# Editing an antibody Fv against ribosomal protein uS17

The target was small ribosomal subunit protein uS17: MSESNVTEETKAARGFRKTRQGLVVSDKMDKTVVVAVEDRVTHALYGKVIRRTEKLKAHDEQNAAGVGDRVLLMETRPLSATKRWRVVEVLEKAK

The starting Fv (chains H: and L:, each numbered sequentially; target residues have no prefix): VH: QVQLVQSGAEVKKPGASVKVSCKASGYTFEEHAMNWMRQAPGQGLEWMGWINHLFKESKYADKFQGRVTFTLDTSISTAYMELSRLRSDDTAVYYCARIDLKYGAFAYWGQGTLVTVSS VL: DVVMTQSPLSLPVTLGQPASISCRSSQSLVDTNGNNMLHWYLQKPGQSPQLLIYKASNRASGVPDRFSGSGSGTDFTLKISRVEAEDVGVYYCMQNIKYPYTFGQGTKLEIK

Predicted starting complex, target first:
Amino acid sequence: MSESNVTEETKAARGFRKTRQGLVVSDKMDKTVVVAVEDRVTHALYGKVIRRTEKLKAHDEQNAAGVGDRVLLMETRPLSATKRWRVVEVLEKAK
Amino acid sequence: QVQLVQSGAEVKKPGASVKVSCKASGYTFEEHAMNWMRQAPGQGLEWMGWINHLFKESKYADKFQGRVTFTLDTSISTAYMELSRLRSDDTAVYYCARIDLKYGAFAYWGQGTLVTVSS
Amino acid sequence: DVVMTQSPLSLPVTLGQPASISCRSSQSLVDTNGNNMLHWYLQKPGQSPQLLIYKASNRASGVPDRFSGSGSGTDFTLKISRVEAEDVGVYYCMQNIKYPYTFGQGTKLEIK
């Protein structure tokens, strides 16, 4: 019993990549876009959903994304002090 | 290398449903939306929509809204398209396809699945 | 919906001669990056479509240099400088700037 539990603990070492989705708000830097991402958080005390927007710098190796595009981001190794995300898909082009 | 391998041809009666599979390999399945197109015999191509794995989000062309459902099984890197309440004009070859981010275009296509709807 | 109109719909060509296919869109295909989101595909007999030209004028990897694309905004052209037997099939233009993504009717190229 206890040996199987220990084995399960040691198997869980691998990291987990995060994903985000949002709208490009700036593309003025080569291979870099700024993406506005909305988060939904449940307030622990009051239990209601609060919506927050943050801006993320993302690497866009192909310069595929433009302002207003909806993009999918995936967590990557730090590419600079502030750039930890990469564009993996352009879901919808700006109107 | 990217490959998309689809399930085999199907024959259905009007009013039935069909579920076509598309097994992907050669890329990180969850990083990309899977798109679906169809082509009626002797006709052009028609985009049906896509599914985004990581947010379980789908976009359907208005024409198919309410009749088509896209799903995924990430454990076997497989996308599914289910079309319900089939009509004779749903007879077509159905394709899965994926955009390549560099091209911004459908660079990878499945081999197609013929669905025949006849009474 | 963005309507994509190809001409001609049937294009018999003598082997070794040039061919030209027109595609017009009902709306501008220029995105906020300045790219024309217009792509050309070839569907050879019995095969899936294959990408030839992306963003109006760029050849996809492995596409022979006898294929070229030009145009901008709403008016686009695919040219084949010297048609070969392997070029037989149906050519489609496609836009993916606005949902739903739409294709032209197709141009069937045949050797006469």

Every structure here, and every rise, fall or lack of change in binding, was computed rather than measured.

## A to S at position H:33

The first mutant changed A to S at position H:33, and computed binding went up. The alanine had hydrogen-bonded to the target's E89 through the backbone alone. Serine kept that bond and added another, its hydroxyl suiting the carboxylate. H:N52 also gained a bond to E89, while H:H32 lost one. This mutant became the reference.

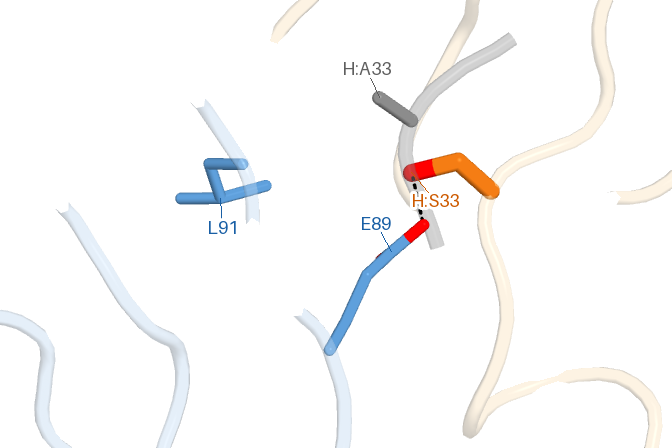
A to S at position H:33, with the old side chain in gray, the new one in orange and target residues E89 and L91 in blue. Dashes in these pictures mark polar contacts in a single prediction; the description keeps to bonds found in a majority of the models.

## N to D at position L:33

Changing N to D at position L:33 had a negative predicted effect. The asparagine's hydrogen bond to the backbone of A65 disappeared, and the aspartate sat close to the target's D27. The lost bond and repulsion between the acids probably both contributed. The edit was dropped.

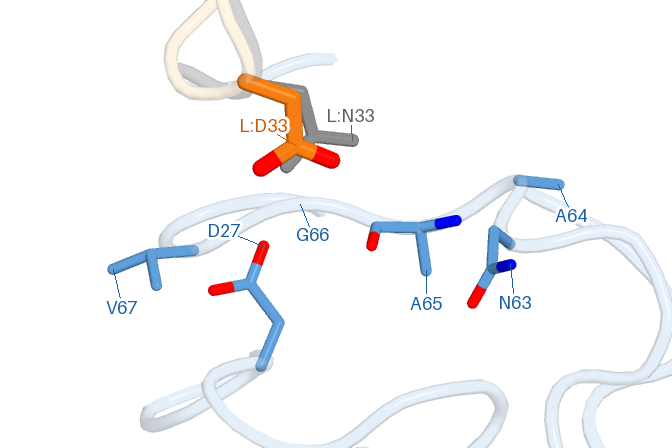
N to D at position L:33, with target D27 and N63 through V67.

## I to D at position L:97

With I to D at position L:97, computed binding stayed about level. Both side chains only grazed the target's K93, so the added acid formed no salt bridge. The reference kept isoleucine.

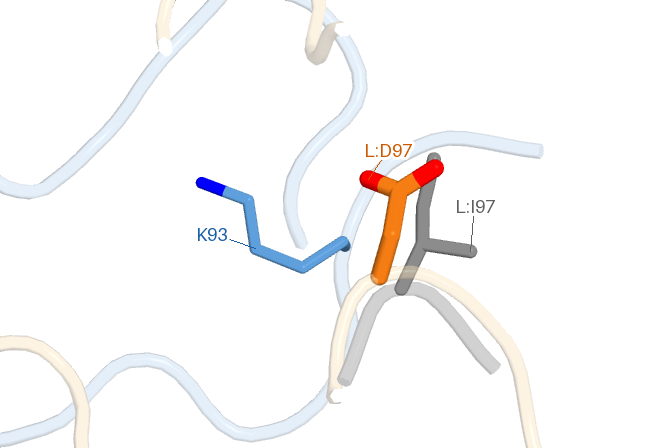
I to D at position L:97, with target K93.

## L to V at position H:101 and K to M at position H:102

This mutant combined L to V at position H:101 with K to M at position H:102, and computed binding went down sharply. In CDR-H3, leucine had rested against the target's A64 and V88, which the shorter valine scarcely reached. Methionine preserved lysine's contact with Q62 but removed its charge. Either edit could have caused the drop, and neither was kept.

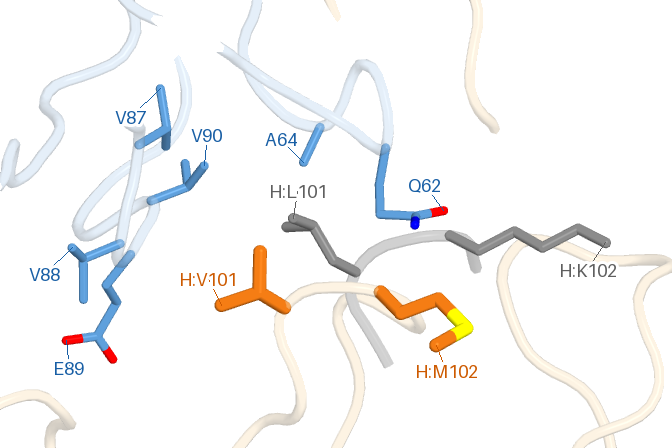
L to V at position H:101 and K to M at position H:102, with target Q62, A64 and V87 through V90.

## L to I at position H:101

The predicted effect of L to I at position H:101 was neutral. Isoleucine maintained the contacts with A64 and V88 and also touched V87, while the binding pose shifted. A hydrophobic side chain of the same size seemed acceptable, but leucine stayed.

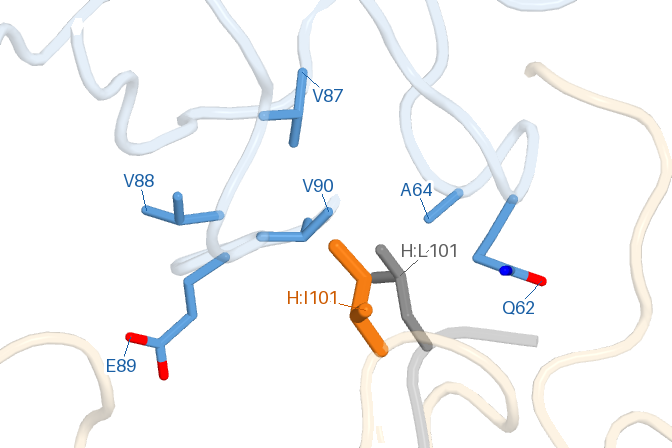
L to I at position H:101, with target A64, V87 and V88.

## N to K at position L:33

Computed binding went up with N to K at position L:33. Lysine retained the hydrogen bond to the A65 backbone, lay along N63 and G66, and formed a salt bridge with D27. Together with the aspartate result, this suggested that a positive charge suited this CDR-L1 site better than a negative one. The mutant became the new reference.

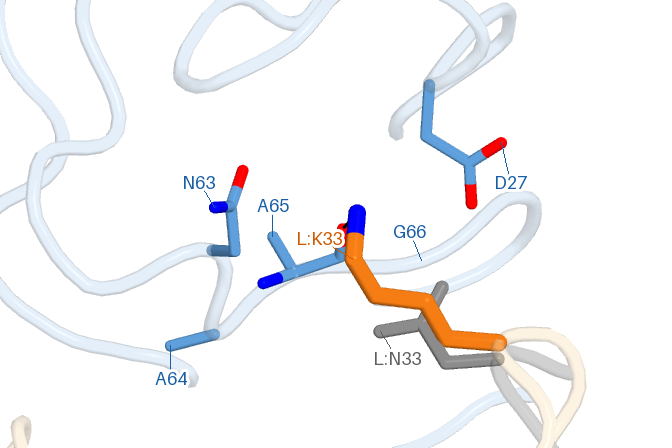
N to K at position L:33, with target D27 and N63 through G66.

## Y to W at position L:99

Changing Y to W at position L:99 left computed binding about the same. Tryptophan still leaned on the target's E92 but lacked tyrosine's hydrogen bond to the L91 backbone. That bond appeared dispensable, although the reference kept tyrosine.

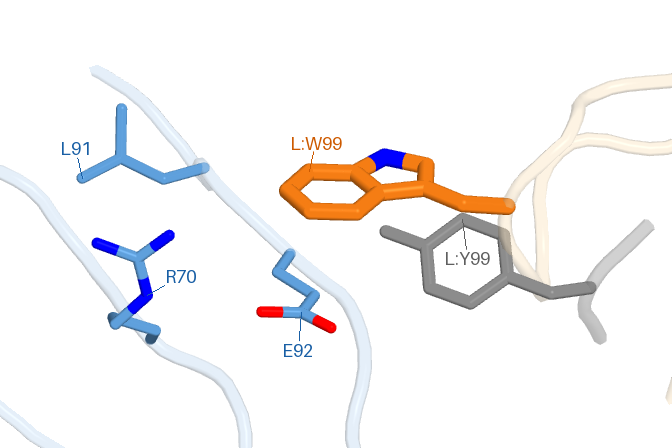
Y to W at position L:99, with target R70, L91 and E92.

## I to L at position L:97

I to L at position L:97 had no clear predicted effect. Leucine made fuller contact with K93 than isoleucine had, but the extra packing apparently counted for little. It was not carried forward.

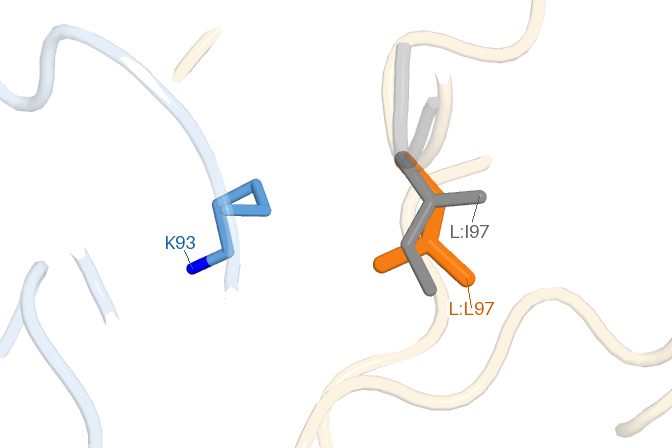
I to L at position L:97, with target K93.

## K to E at position H:102

For K to E at position H:102, the predicted effect was strongly negative. Both residues lay against Q62, so the local contact did not explain the drop. Elsewhere, H:F55 lost touch with T19 and R20, and H:L101 with V87, suggesting that the charge reversal disturbed the wider interface. Lysine stayed.

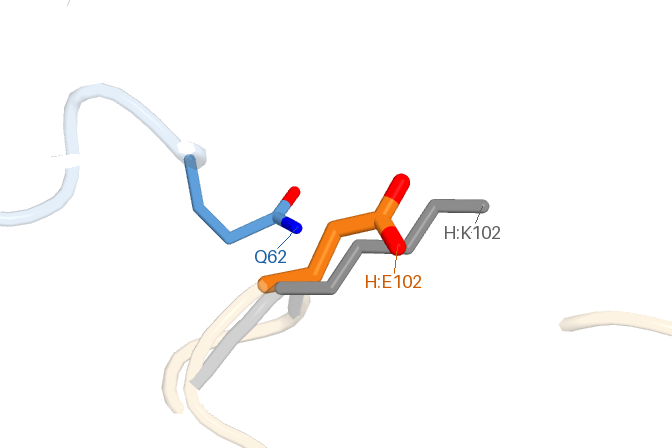
K to E at position H:102, with target Q62.

## L to W at position H:101

Changing L to W at position H:101 sent computed binding down steeply. Leucine had nestled against A64, V87 and V88, whereas tryptophan could not be placed reliably. Its double ring was probably too bulky for this patch. The reference was unchanged.

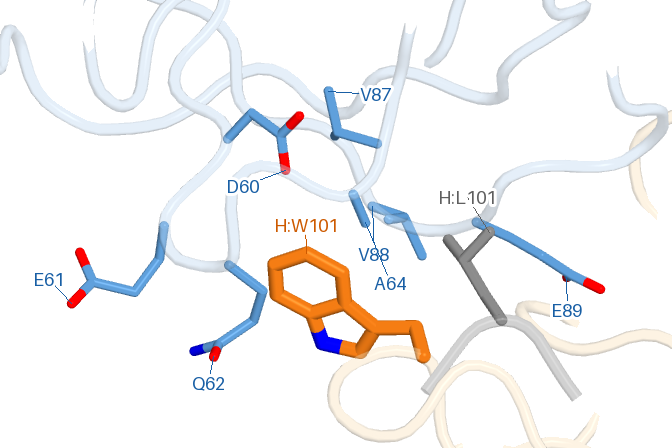
L to W at position H:101, with target Q62, A64, V87 and V88.

## E to Y at position H:31

Computed binding held roughly steady after E to Y at position H:31. Tyrosine kept the contact with M74 but gave up the salt bridge to R86. Either that bridge mattered little or the ring compensated for it. Glutamate remained in the reference.

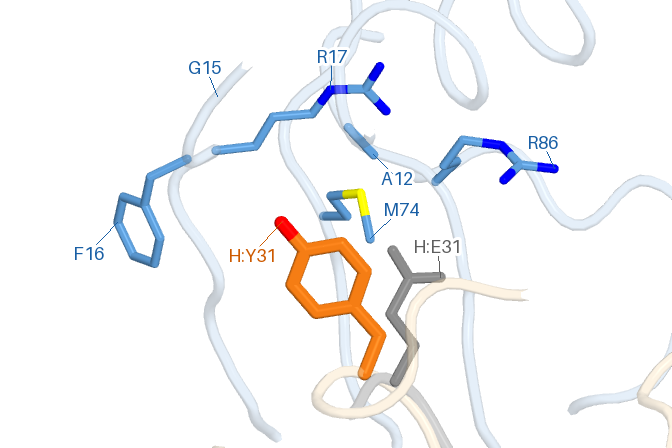
E to Y at position H:31, with target R17, M74 and R86.

## F to L at position H:55 and K to N at position L:33

Pairing F to L at position H:55 with K to N at position L:33 had a neutral predicted effect. Leucine kept phenylalanine's contacts with Q21 and L72, and traded T19 and R20 for L91. Asparagine retained only the A65 backbone bond, losing the D27 salt bridge and nearby packing. Since lysine had helped earlier, leucine may have offset its removal, but it was never tested alone. Neither edit was kept.

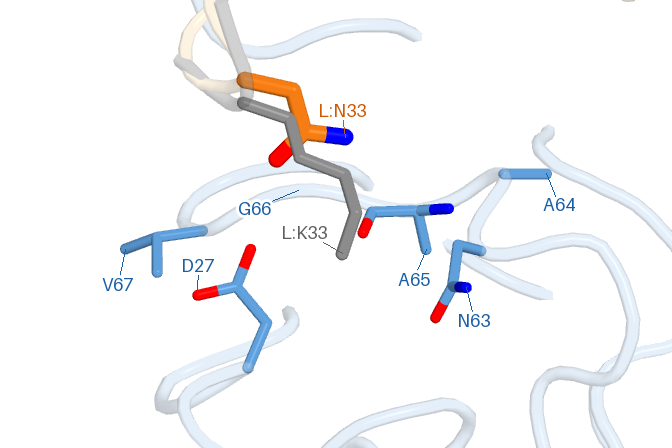
K to N at position L:33, with target D27 and N63 through V67.

## Y to T at position L:99

Y to T at position L:99 made little difference to computed binding. The small threonine lost tyrosine's contacts with L91 and E92 and made no lasting ones of its own. A new salt bridge between H:K59 and E92 may have compensated. Tyrosine again stayed.

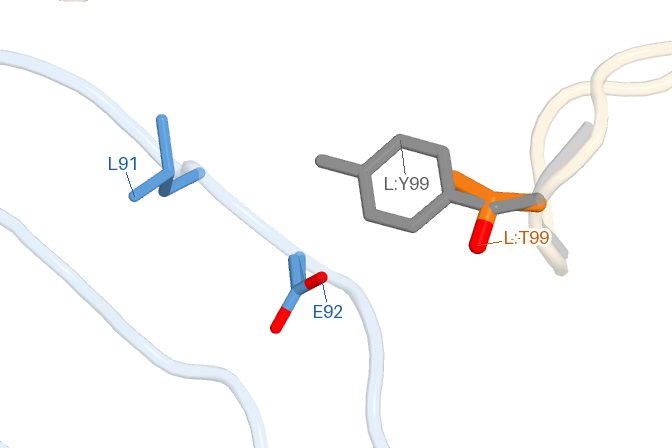
Y to T at position L:99, with target L91 and E92.

## L to Y at position H:54 and G to Q at position H:104

The next mutant carried L to Y at position H:54 and G to Q at position H:104, and the predicted effect was positive. Tyrosine covered T19 and L72 as leucine had, and its larger ring also reached M74. Glycine had made no stable contact, whereas glutamine settled against A64 and hydrogen-bonded to its backbone. Both edits extended the interface, so neither could be credited alone. Both entered the reference.

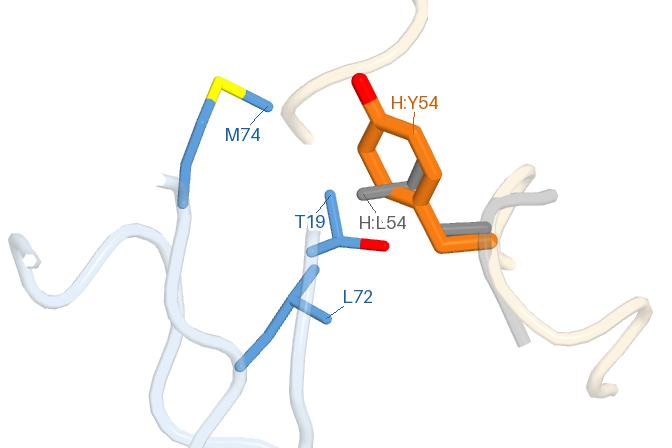
L to Y at position H:54, with target T19, L72 and M74.

## E to S at position H:57 and M to E at position L:37

When E to S at position H:57 accompanied M to E at position L:37, computed binding went down. Serine gave up the salt bridge to R70, while the new glutamate kept methionine's contact with K93 and added a salt bridge there. H:F55 also lost contact with R20 and L72, and H:Q104 lost its bond to A64. The new charge pair apparently did not make up for these losses, though the edits' separate effects were unknown. Both were dropped.

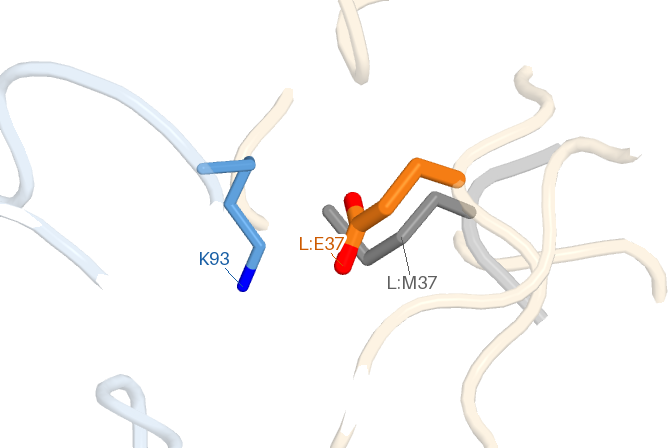
M to E at position L:37, with target K93.

## D to G at position L:31

The predicted effect of D to G at position L:31 was negative. Aspartate had pressed against K93 and formed a salt bridge with it, and glycine had no side chain to do either. New contacts from H:W50 to L91 and from L:I97 to K93 seemed insufficient to replace them. Aspartate stayed.

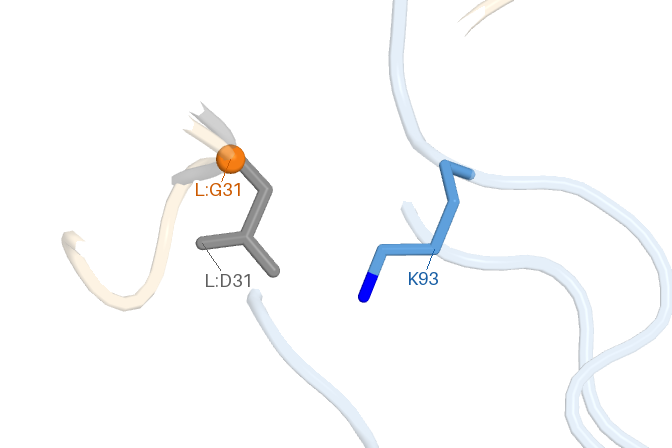
D to G at position L:31, with target K93.

## The resulting design and what uS17 favored

The best design carried H:S33, H:Y54, H:Q104 and L:K33, and its computed binding was far better than that of the starting Fv.

Its sequence was: VH: QVQLVQSGAEVKKPGASVKVSCKASGYTFEEHSMNWMRQAPGQGLEWMGWINHYFKESKYADKFQGRVTFTLDTSISTAYMELSRLRSDDTAVYYCARIDLKYQAFAYWGQGTLVTVSS VL: DVVMTQSPLSLPVTLGQPASISCRSSQSLVDTKGNNMLHWYLQKPGQSPQLLIYKASNRASGVPDRFSGSGSGTDFTLKISRVEAEDVGVYYCMQNIKYPYTFGQGTKLEIK

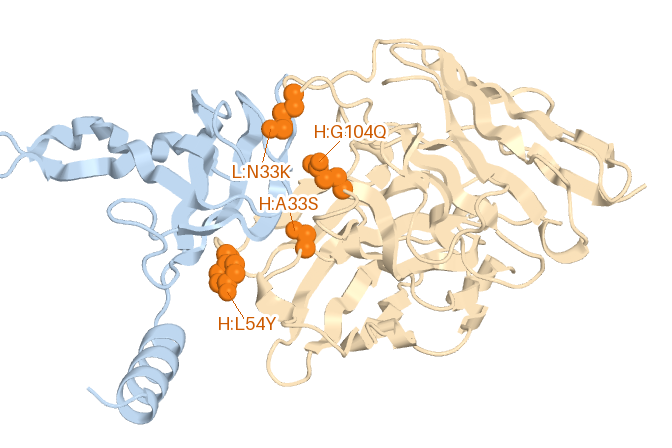
The final complex, with the target in pale blue, the binder in pale orange and side chains that differed from the start as orange spheres.

The predictions were most sensitive to CDR-H3. They favored a medium-sized hydrophobic residue, leucine or isoleucine, at H:101 beside A64, and lysine at H:102 against Q62. They also favored a small hydrogen-bond donor at H:33 facing E89 and, as a pair, tyrosine at H:54 over L72 and M74 with glutamine at H:104 on A64.

In CDR-L1, the predictions preferred an acid at L:31 opposite K93, and lysine at L:33. In the final model that lysine lay along N63, A65 and G66 without the D27 salt bridge, so packing may have mattered alongside charge. Keeping H:E57 opposite R70 also looked prudent, although the evidence came from a double mutant. Positions H:31, L:97 and L:99 tolerated the replacements tried.

The predictions favored avoiding tryptophan at H:101, acids at H:102 or L:33, glycine at L:31, and the combination of valine at H:101 with methionine at H:102.